Biochemist: This site on an HTH arsR-type domain-containing protein mixes arginines and lysine with small polar groups and a few hydrophobic side chains. How does a binder pair with those groups well enough to repay the cost of displacing their water?

The target is: MRRLGAVRTRPQEEEEVRVTSTSAGPGDPAPEVLQEAAAVFGLLASPVRLHILWLLAQGEHNVTSLAERVGHALPAVSQHLGKLRLAGLVDARRAGRHTVYFASDPAVGAMVEQVVGGAGEPSAPPRRLRSATA

The starting minibinder, 75 residues long, is: SYEEEQAKKLAKILEKLKKEGGMDEDDIEEAAVGFNYVLNGNKEEAYKELKEAGFSEKQIKLIFYYAENFELLDQ

Predicted structure:
Amino acid sequence: MRRLGAVRTRPQEEEEVRVTSTSAGPGDPAPEVLQEAAAVFGLLASPVRLHILWLLAQGEHNVTSLAERVGHALPAVSQHLGKLRLAGLVDARRAGRHTVYFASDPAVGAMVEQVVGGAGEPSAPPRRLRSATA
Amino acid sequence: SYEEEQAKKLAKILEKLKKEGGMDEDDIEEAAVGFNYVLNGNKEEAYKELKEAGFSEKQIKLIFYYAENFELLDQ
Repeated sequence: MRRLGAVRTRPQEEEEVRVTSTSAGPGDPAPEVLQEAAAVFGLLASPVRLHILWLLAQGEHNVTSLAERVGHALPAVSQHLGKLRLAGLVDARRAGRHTVYFASDPAVGAMVEQVVGGAGEPSAPPRRLRSATA
Repeated sequence: SYEEEQAKKLAKILEKLKKEGGMDEDDIEEAAVGFNYVLNGNKEEAYKELKEAGFSEKQIKLIFYYAENFELLDQ
């Protein structure tokens, strides 16, 4: 994911274009890299968007099949897909008259599968997602 | 929430597209895709994709109308 400067997320953390902060330590990620990653995690902090990404990491889907699998109405799923596509996490291609979506960021797709489990794995006990709670 | 309100707004627009544009349920799935392309600023791509999906020029103009005015149509 490259530039999220045009996309301003309000739900989670403060979102901003690159700001020259006081400093980054030697070898630490640059502040703009952290800001872009935080914006991606903000999008993932939606259970429905997380579910969509998990499905798309497993294979292509159209909007109708996603809506059925995630249990939300088509307009809501379509808007989620728009946000994910704008952020470069999913993309679309034409399949005849219809459009199919697929995961377009391999690193994010792999992360989602590791955190929530891959396709065909048995149900596992719930596990706590790692978050920095101070 | 904002996302719930945006989804309700899109649902109303899709119903208007069905009625005013003579679109059936399969059309609406693809209209929603084109709608999102327009909202994201991809108008040339949206036009091409809607033509390839089989929409008429009248239907495409209607989709563009609602998408280009999305933020003005119901706050």

Structural biologist: We can follow that through mutations, comparing each step with the parent sequence, the best design so far. All structures and outcomes here are a prediction model's view of the interface, not laboratory measurements.

Biochemist: What happens with Glu30 to Gln, in the binder's second helix?

Structural biologist: It ranks far worse. Glu30 lies against target Arg97, His98 and Thr99, hydrogen bonding to both the backbone and side chain of Thr99. The Gln variant cannot be placed reliably on the target. Since the shapes are similar, the negative charge or the paired acceptor oxygens probably matter.

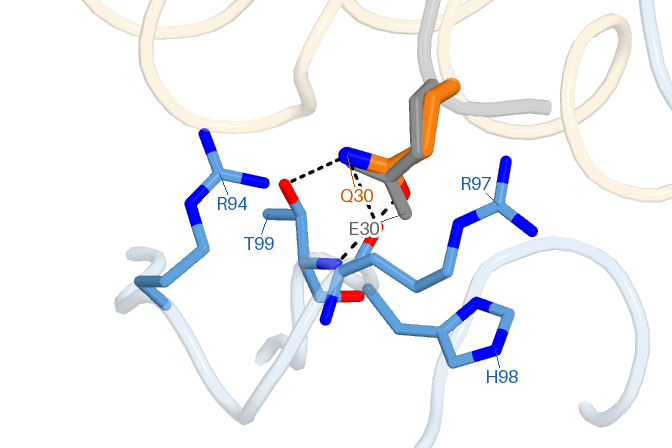
Glu30 to Gln, with the old side chain gray, the new one orange, and target Arg94, Arg97, His98 and Thr99 blue. Here and below, any dashes link polar atoms that lie close in one sampled model; some don't hold up in repeat predictions, and the text doesn't count them.

Biochemist: And Asp27 to Glu, one turn earlier?

Structural biologist: A large predicted loss. Asp27 forms a salt bridge with target Arg97, whereas Glu leaves the docking uncertain. The charge is unchanged, so the extra methylene may spoil the geometry.

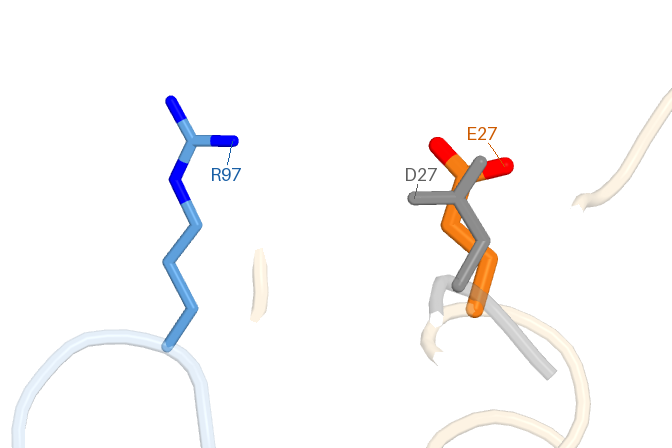
Asp27 to Glu beside target Arg97.

Biochemist: What about Glu30 to Lys with Ala53 to Glu?

Structural biologist: The pair is predicted to destabilize the complex greatly, and no dependable arrangement emerges. In the parent sequence, the backbone of Ala53, in helix three, hydrogen bonds to target Arg97. Lys30 could repel that arginine, but either mutation might contribute.

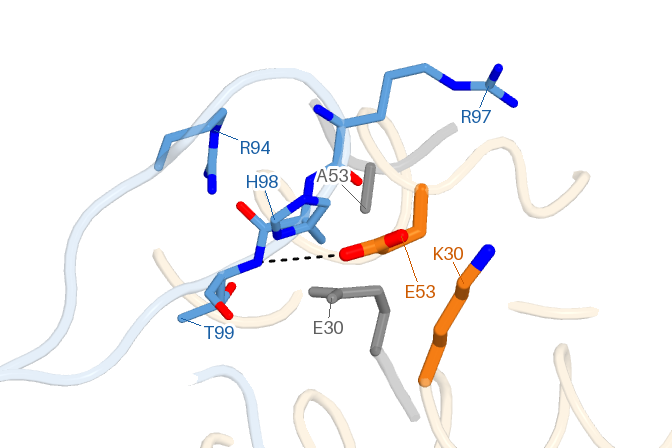
Glu30 to Lys and Ala53 to Glu near target Arg94, Arg97 and Thr99.

Biochemist: How does Glu30 to Tyr fare?

Structural biologist: It is expected to hurt badly. The binder's placement becomes unclear, plausibly because a bulky, neutral ring cannot reproduce the carboxylate's hydrogen bonds to target Thr99.

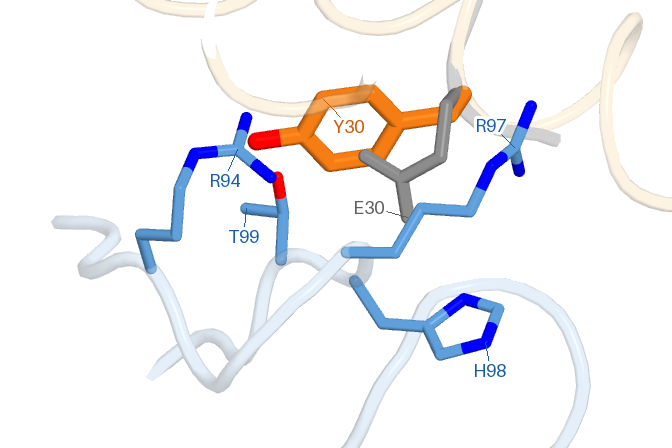
Glu30 to Tyr, overlaid on the parent's pose, near target Arg97 and Thr99.

Biochemist: And Asn40 to Arg, farther along helix two?

Structural biologist: That ranks far worse. Asn40 rests against target Leu86, while Arg only grazes target Gln79, Gly82 and Lys83. The backbones of binder Gln6 and Ala7 also lose their hydrogen bonds to Gln79. A long cation near Lys83 may disturb that neighborhood.

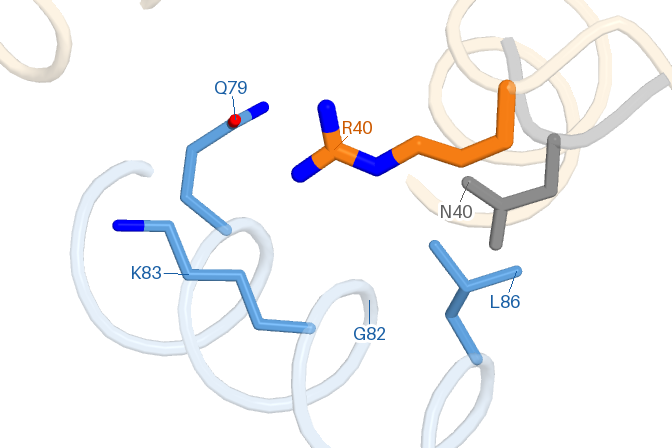
Asn40 to Arg among target Gln79, Gly82, Lys83 and Leu86.

Biochemist: What comes of Asp27 to Ser with Glu29 to Leu?

Structural biologist: They are predicted to be very damaging, leaving no clear binding mode. Glu29, in helix two, touches target Val63 and hydrogen bonds to target Asn62 and Thr64. A leucine side chain cannot make those bonds, and serine cannot replace Asp27's salt bridge, so both are suspects.

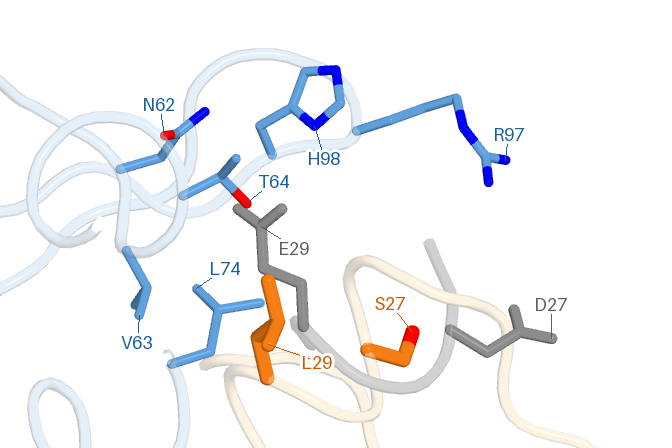
Asp27 to Ser and Glu29 to Leu near target Asn62, Val63, Thr64 and Arg97.

Biochemist: In helix three, what does Glu49 to Tyr do?

Structural biologist: It brings a large predicted loss. Glu49 holds target Arg94 through a salt bridge and a hydrogen bond from its own backbone. The Tyr variant has no trustworthy placement, suggesting that the charge pair matters or the ring fits poorly.

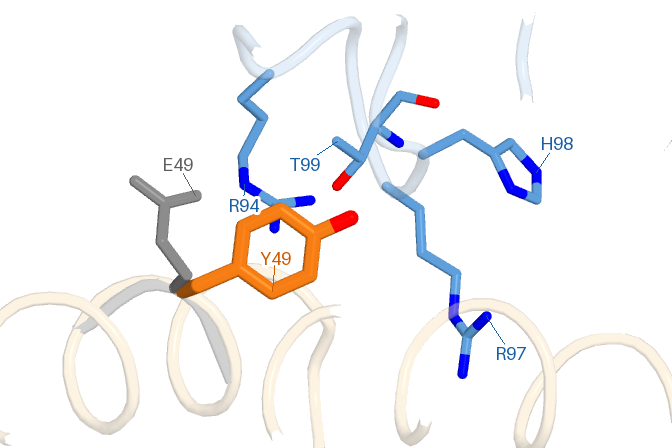
Glu49 to Tyr, overlaid on the parent's pose, near target Arg94 and Arg97.

Biochemist: And Glu3 to Lys with Ala53 to Val?

Structural biologist: This step ranks far worse, with the docking unresolved. Glu3, in helix one, forms salt bridges with target Arg49 and Lys83, so lysine probably turns attraction into repulsion. Val53's share cannot be separated.

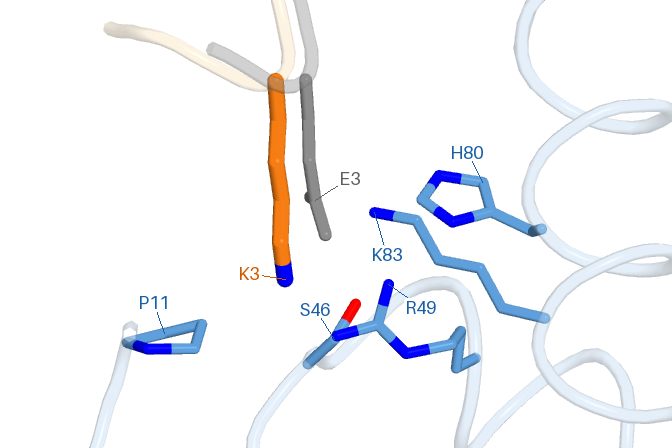
Glu3 to Lys, overlaid on the parent's pose, near target Arg49 and Lys83.

Biochemist: How about Ala32 to Tyr with Tyr37 to Glu, both in helix two?

Structural biologist: Together they are expected to hurt severely. Ala32 just brushes target Leu74 and Ser78, and Tyr37 leans on target Arg85. The variant's contacts are uncertain, so crowding by Tyr32 is only a guess.

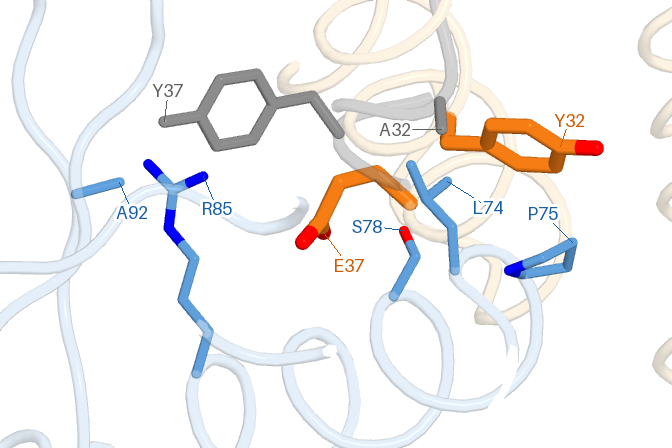
Ala32 to Tyr and Tyr37 to Glu near target Leu74, Ser78 and Arg85.

Biochemist: And Ala7 to Ile with Glu45 to Trp?

Structural biologist: They are predicted to destabilize the complex strongly, with no reliable fit. Ala7, in helix one, sits against target Ala76, and Glu45, in helix three, pairs with target Arg85. Added bulk, the missing salt bridge or both could be responsible.

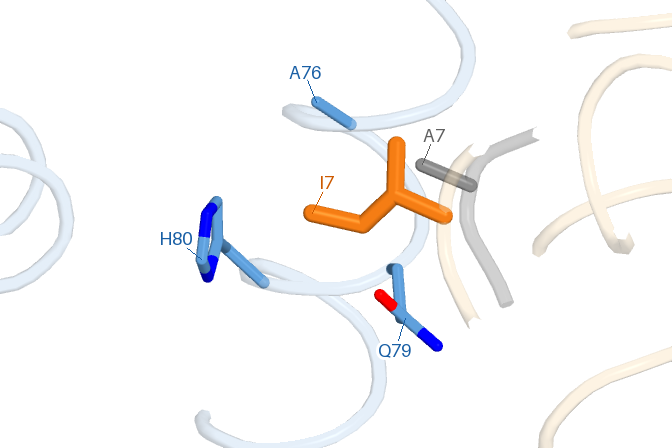
Ala7 to Ile beside target Ala76, Gln79 and His80.

Biochemist: What of Glu30 to Asp with Ala53 to Pro?

Structural biologist: A large predicted loss, and the binder's position is in doubt. Asp may be too short to reach target Thr99, while proline may distort the helix where it meets target Arg97.

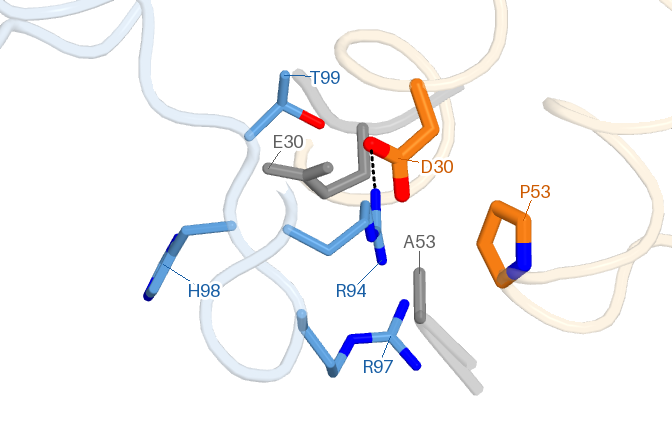
Glu30 to Asp and Ala53 to Pro near target Arg94, Arg97 and Thr99.

Biochemist: And Glu30 to Lys by itself?

Structural biologist: It ranks far worse even without Glu53, and again finds no convincing placement. Lysine cannot accept Glu30's hydrogen bonds and would put positive charge beside target Arg97.

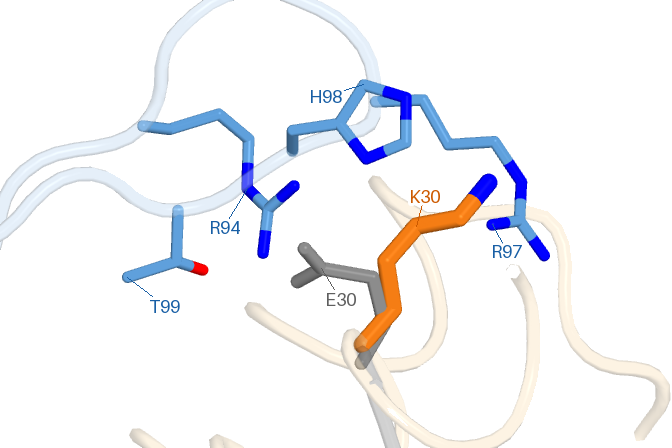
Glu30 to Lys, overlaid on the parent's pose, near target Arg97 and Thr99.

Biochemist: What does Asn36 to Glu do in helix two?

Structural biologist: It is predicted to stabilize the complex and joins the parent sequence. Asn36 hydrogen bonds to the backbone and side chain of target Ser78, whereas Glu36 nestles against Ser78 and Gln79. Binder Glu29 also loses its hydrogen bond to target Asn62. These contacts don't explain the gain, though extra negative charge may suit this basic surface.

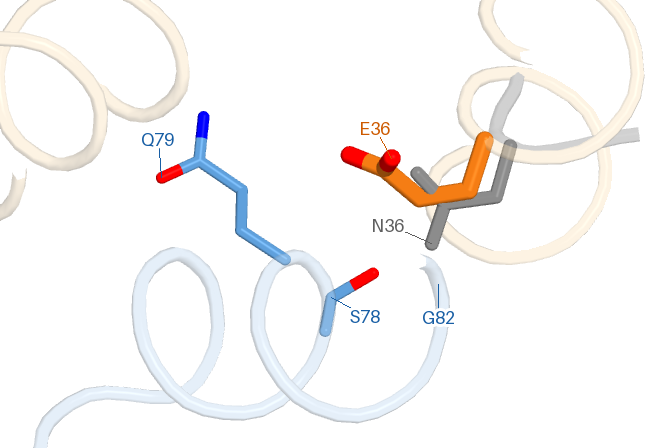
Asn36 to Glu beside target Ser78, Gln79 and Gly82.

Biochemist: On that background, what about Asn40 to Val?

Structural biologist: It is predicted to be tolerated, ranking about the same, and the parent sequence keeps Asn. Both residues touch target Leu86, so compact size may count for more than polarity here.

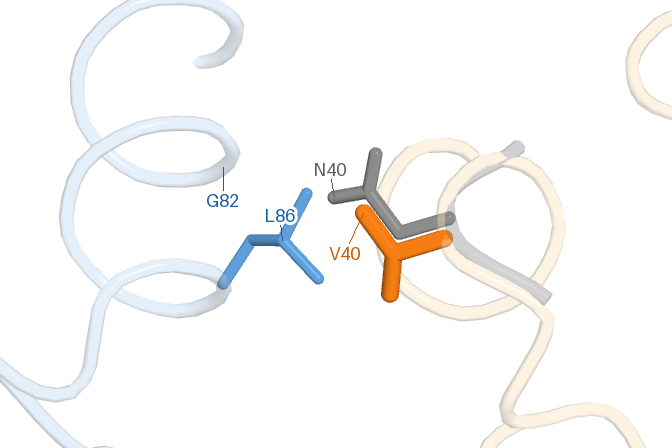
Asn40 to Val beside target Gly82 and Leu86.

Biochemist: And Glu30 to Leu?

Structural biologist: That is predicted to be highly damaging. In this parent sequence, Glu30 has a salt bridge to target Arg94 as well as its bonds to Thr99. Leucine's hydrocarbon can supply neither, which probably explains why no clear docking survives.

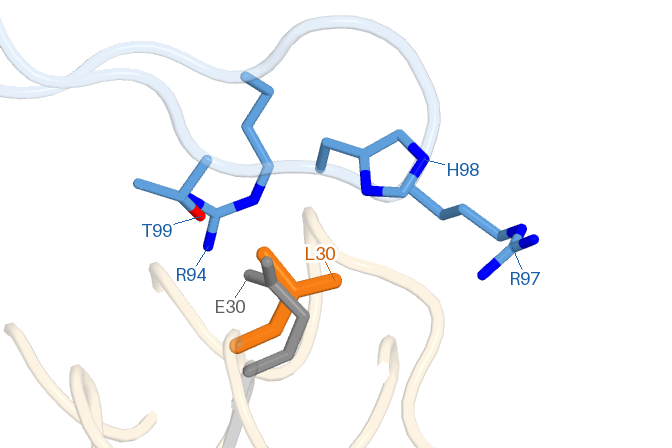
Glu30 to Leu near target Arg94, Arg97, His98 and Thr99.

Biochemist: How do Ala11 to Gly and Tyr37 to Leu fare together?

Structural biologist: They give a predicted gain, and both are carried forward. Ala11, in helix one, rests on target Pro75, and Tyr37 on target Arg85, but their replacements hardly reach those partners. Lighter contact doesn't itself explain the gain. Smaller side chains might let the helices settle, but neither mutation can be credited alone.

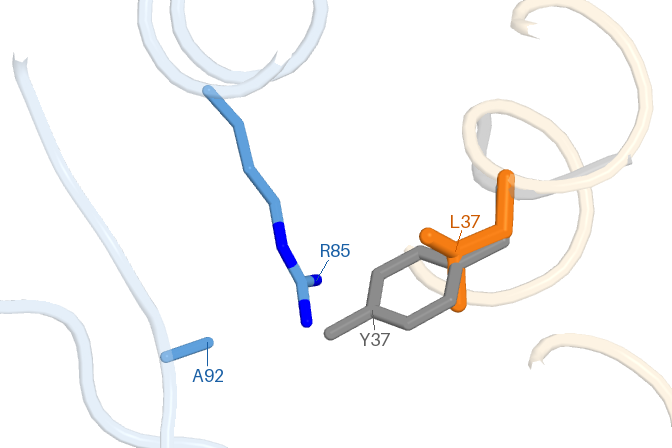
Tyr37 to Leu near target Arg85 and Ala92.

Biochemist: What about Val33 to Leu with Asn40 to His?

Structural biologist: The pair ranks far worse. Val33, in helix two, touches target Thr99, and Leu also reaches target Ser78 and Tyr101. His40 still meets target Leu86 but lacks the hydrogen bond Asn40 now makes to the target's Gly82 backbone. Binder Glu49 switches from target Arg94 to Arg85, and binder Glu52 loses its packing against Arg94. The larger residues may shift the interface.

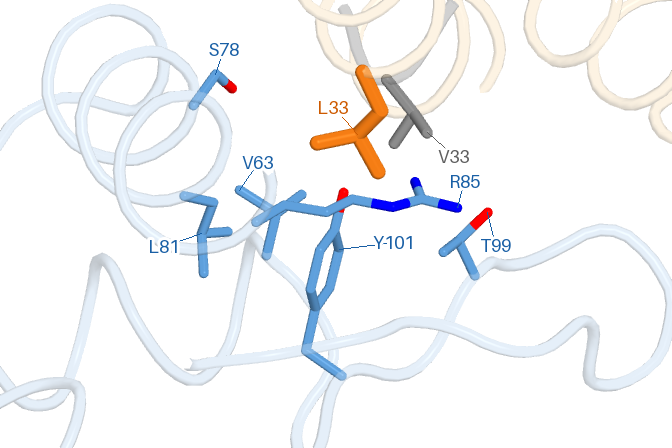
Val33 to Leu among target Ser78, Thr99 and Tyr101.

Biochemist: And Val33 to Leu with Glu45 to Gln?

Structural biologist: They are expected to hurt greatly. Leu33 again adds contact with target Tyr101, while Gln45 gives up the salt bridge to target Arg85. Binder Glu49 again leaves Arg94 for Arg85, and Glu30 loses its packing against target Thr99. The repeated switch casts suspicion on Leu33, although neither step isolates it.

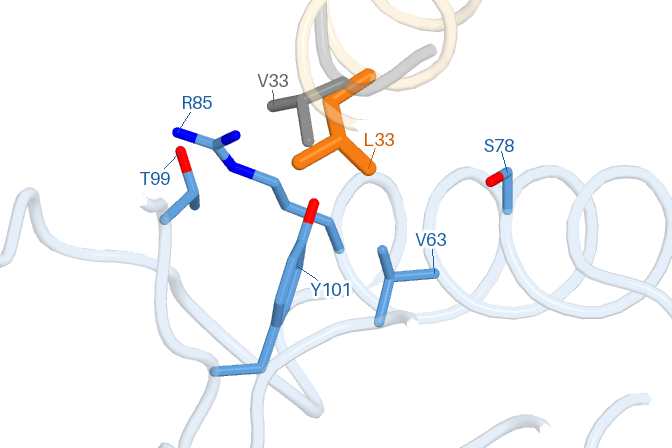
Val33 to Leu near target Arg85, Thr99 and Tyr101.

Biochemist: What happens with Asp26 to Tyr in helix two and Leu72 to Asn in helix four?

Structural biologist: A large predicted loss. Neither position touches the target consistently, before or after. Binder Glu29 gains a hydrogen bond to the target's Val63 backbone, and Val33 gains contact with target Tyr101, so the contacts don't explain it. The binder's own fold or charge may be affected.

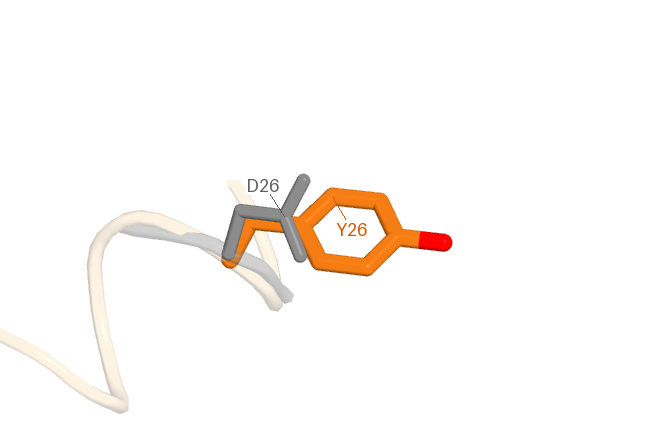
Asp26 to Tyr, with no target residue close enough to draw.

Biochemist: Which design comes out best?

Structural biologist: The one carrying Ala11 to Gly, Asn36 to Glu and Tyr37 to Leu. It ranks far better than the start, with a confidently predicted interface.

Its sequence is: SYEEEQAKKLGKILEKLKKEGGMDEDDIEEAAVGFELVLNGNKEEAYKELKEAGFSEKQIKLIFYYAENFELLDQ

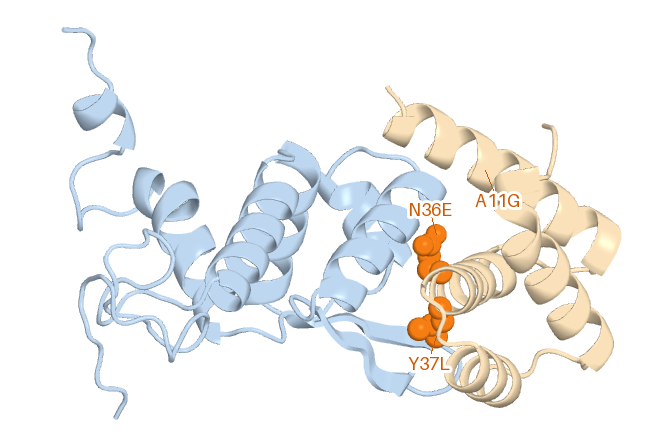
The final complex, with the target pale blue, the binder pale orange and side chains that differ from the start as orange spheres.

Biochemist: So what does this target want from a binder?

Structural biologist: The predictions favor carboxylates placed precisely against the target's basic residues: Glu3 at Arg49 and Lys83, Asp27 at Arg97, Glu45 at Arg85, and Glu49 and Glu52 at Arg94. Binder Glu30, bonded to target Thr99, tolerates none of the replacements tried, and Glu29 adds a hydrogen bond to target Thr64. Packing comes from binder Ala7, Leu10 and Leu14 around target Pro75 and Ala76, and from Val33 on target Thr99.

They also favor Glu at binder position 36, a compact Asn or Val at 40, and Gly11 together with Leu37. They argue against removing or reversing the interface's negative charges, lengthening Asp27, putting Arg at 40 and, less certainly, enlarging Val33.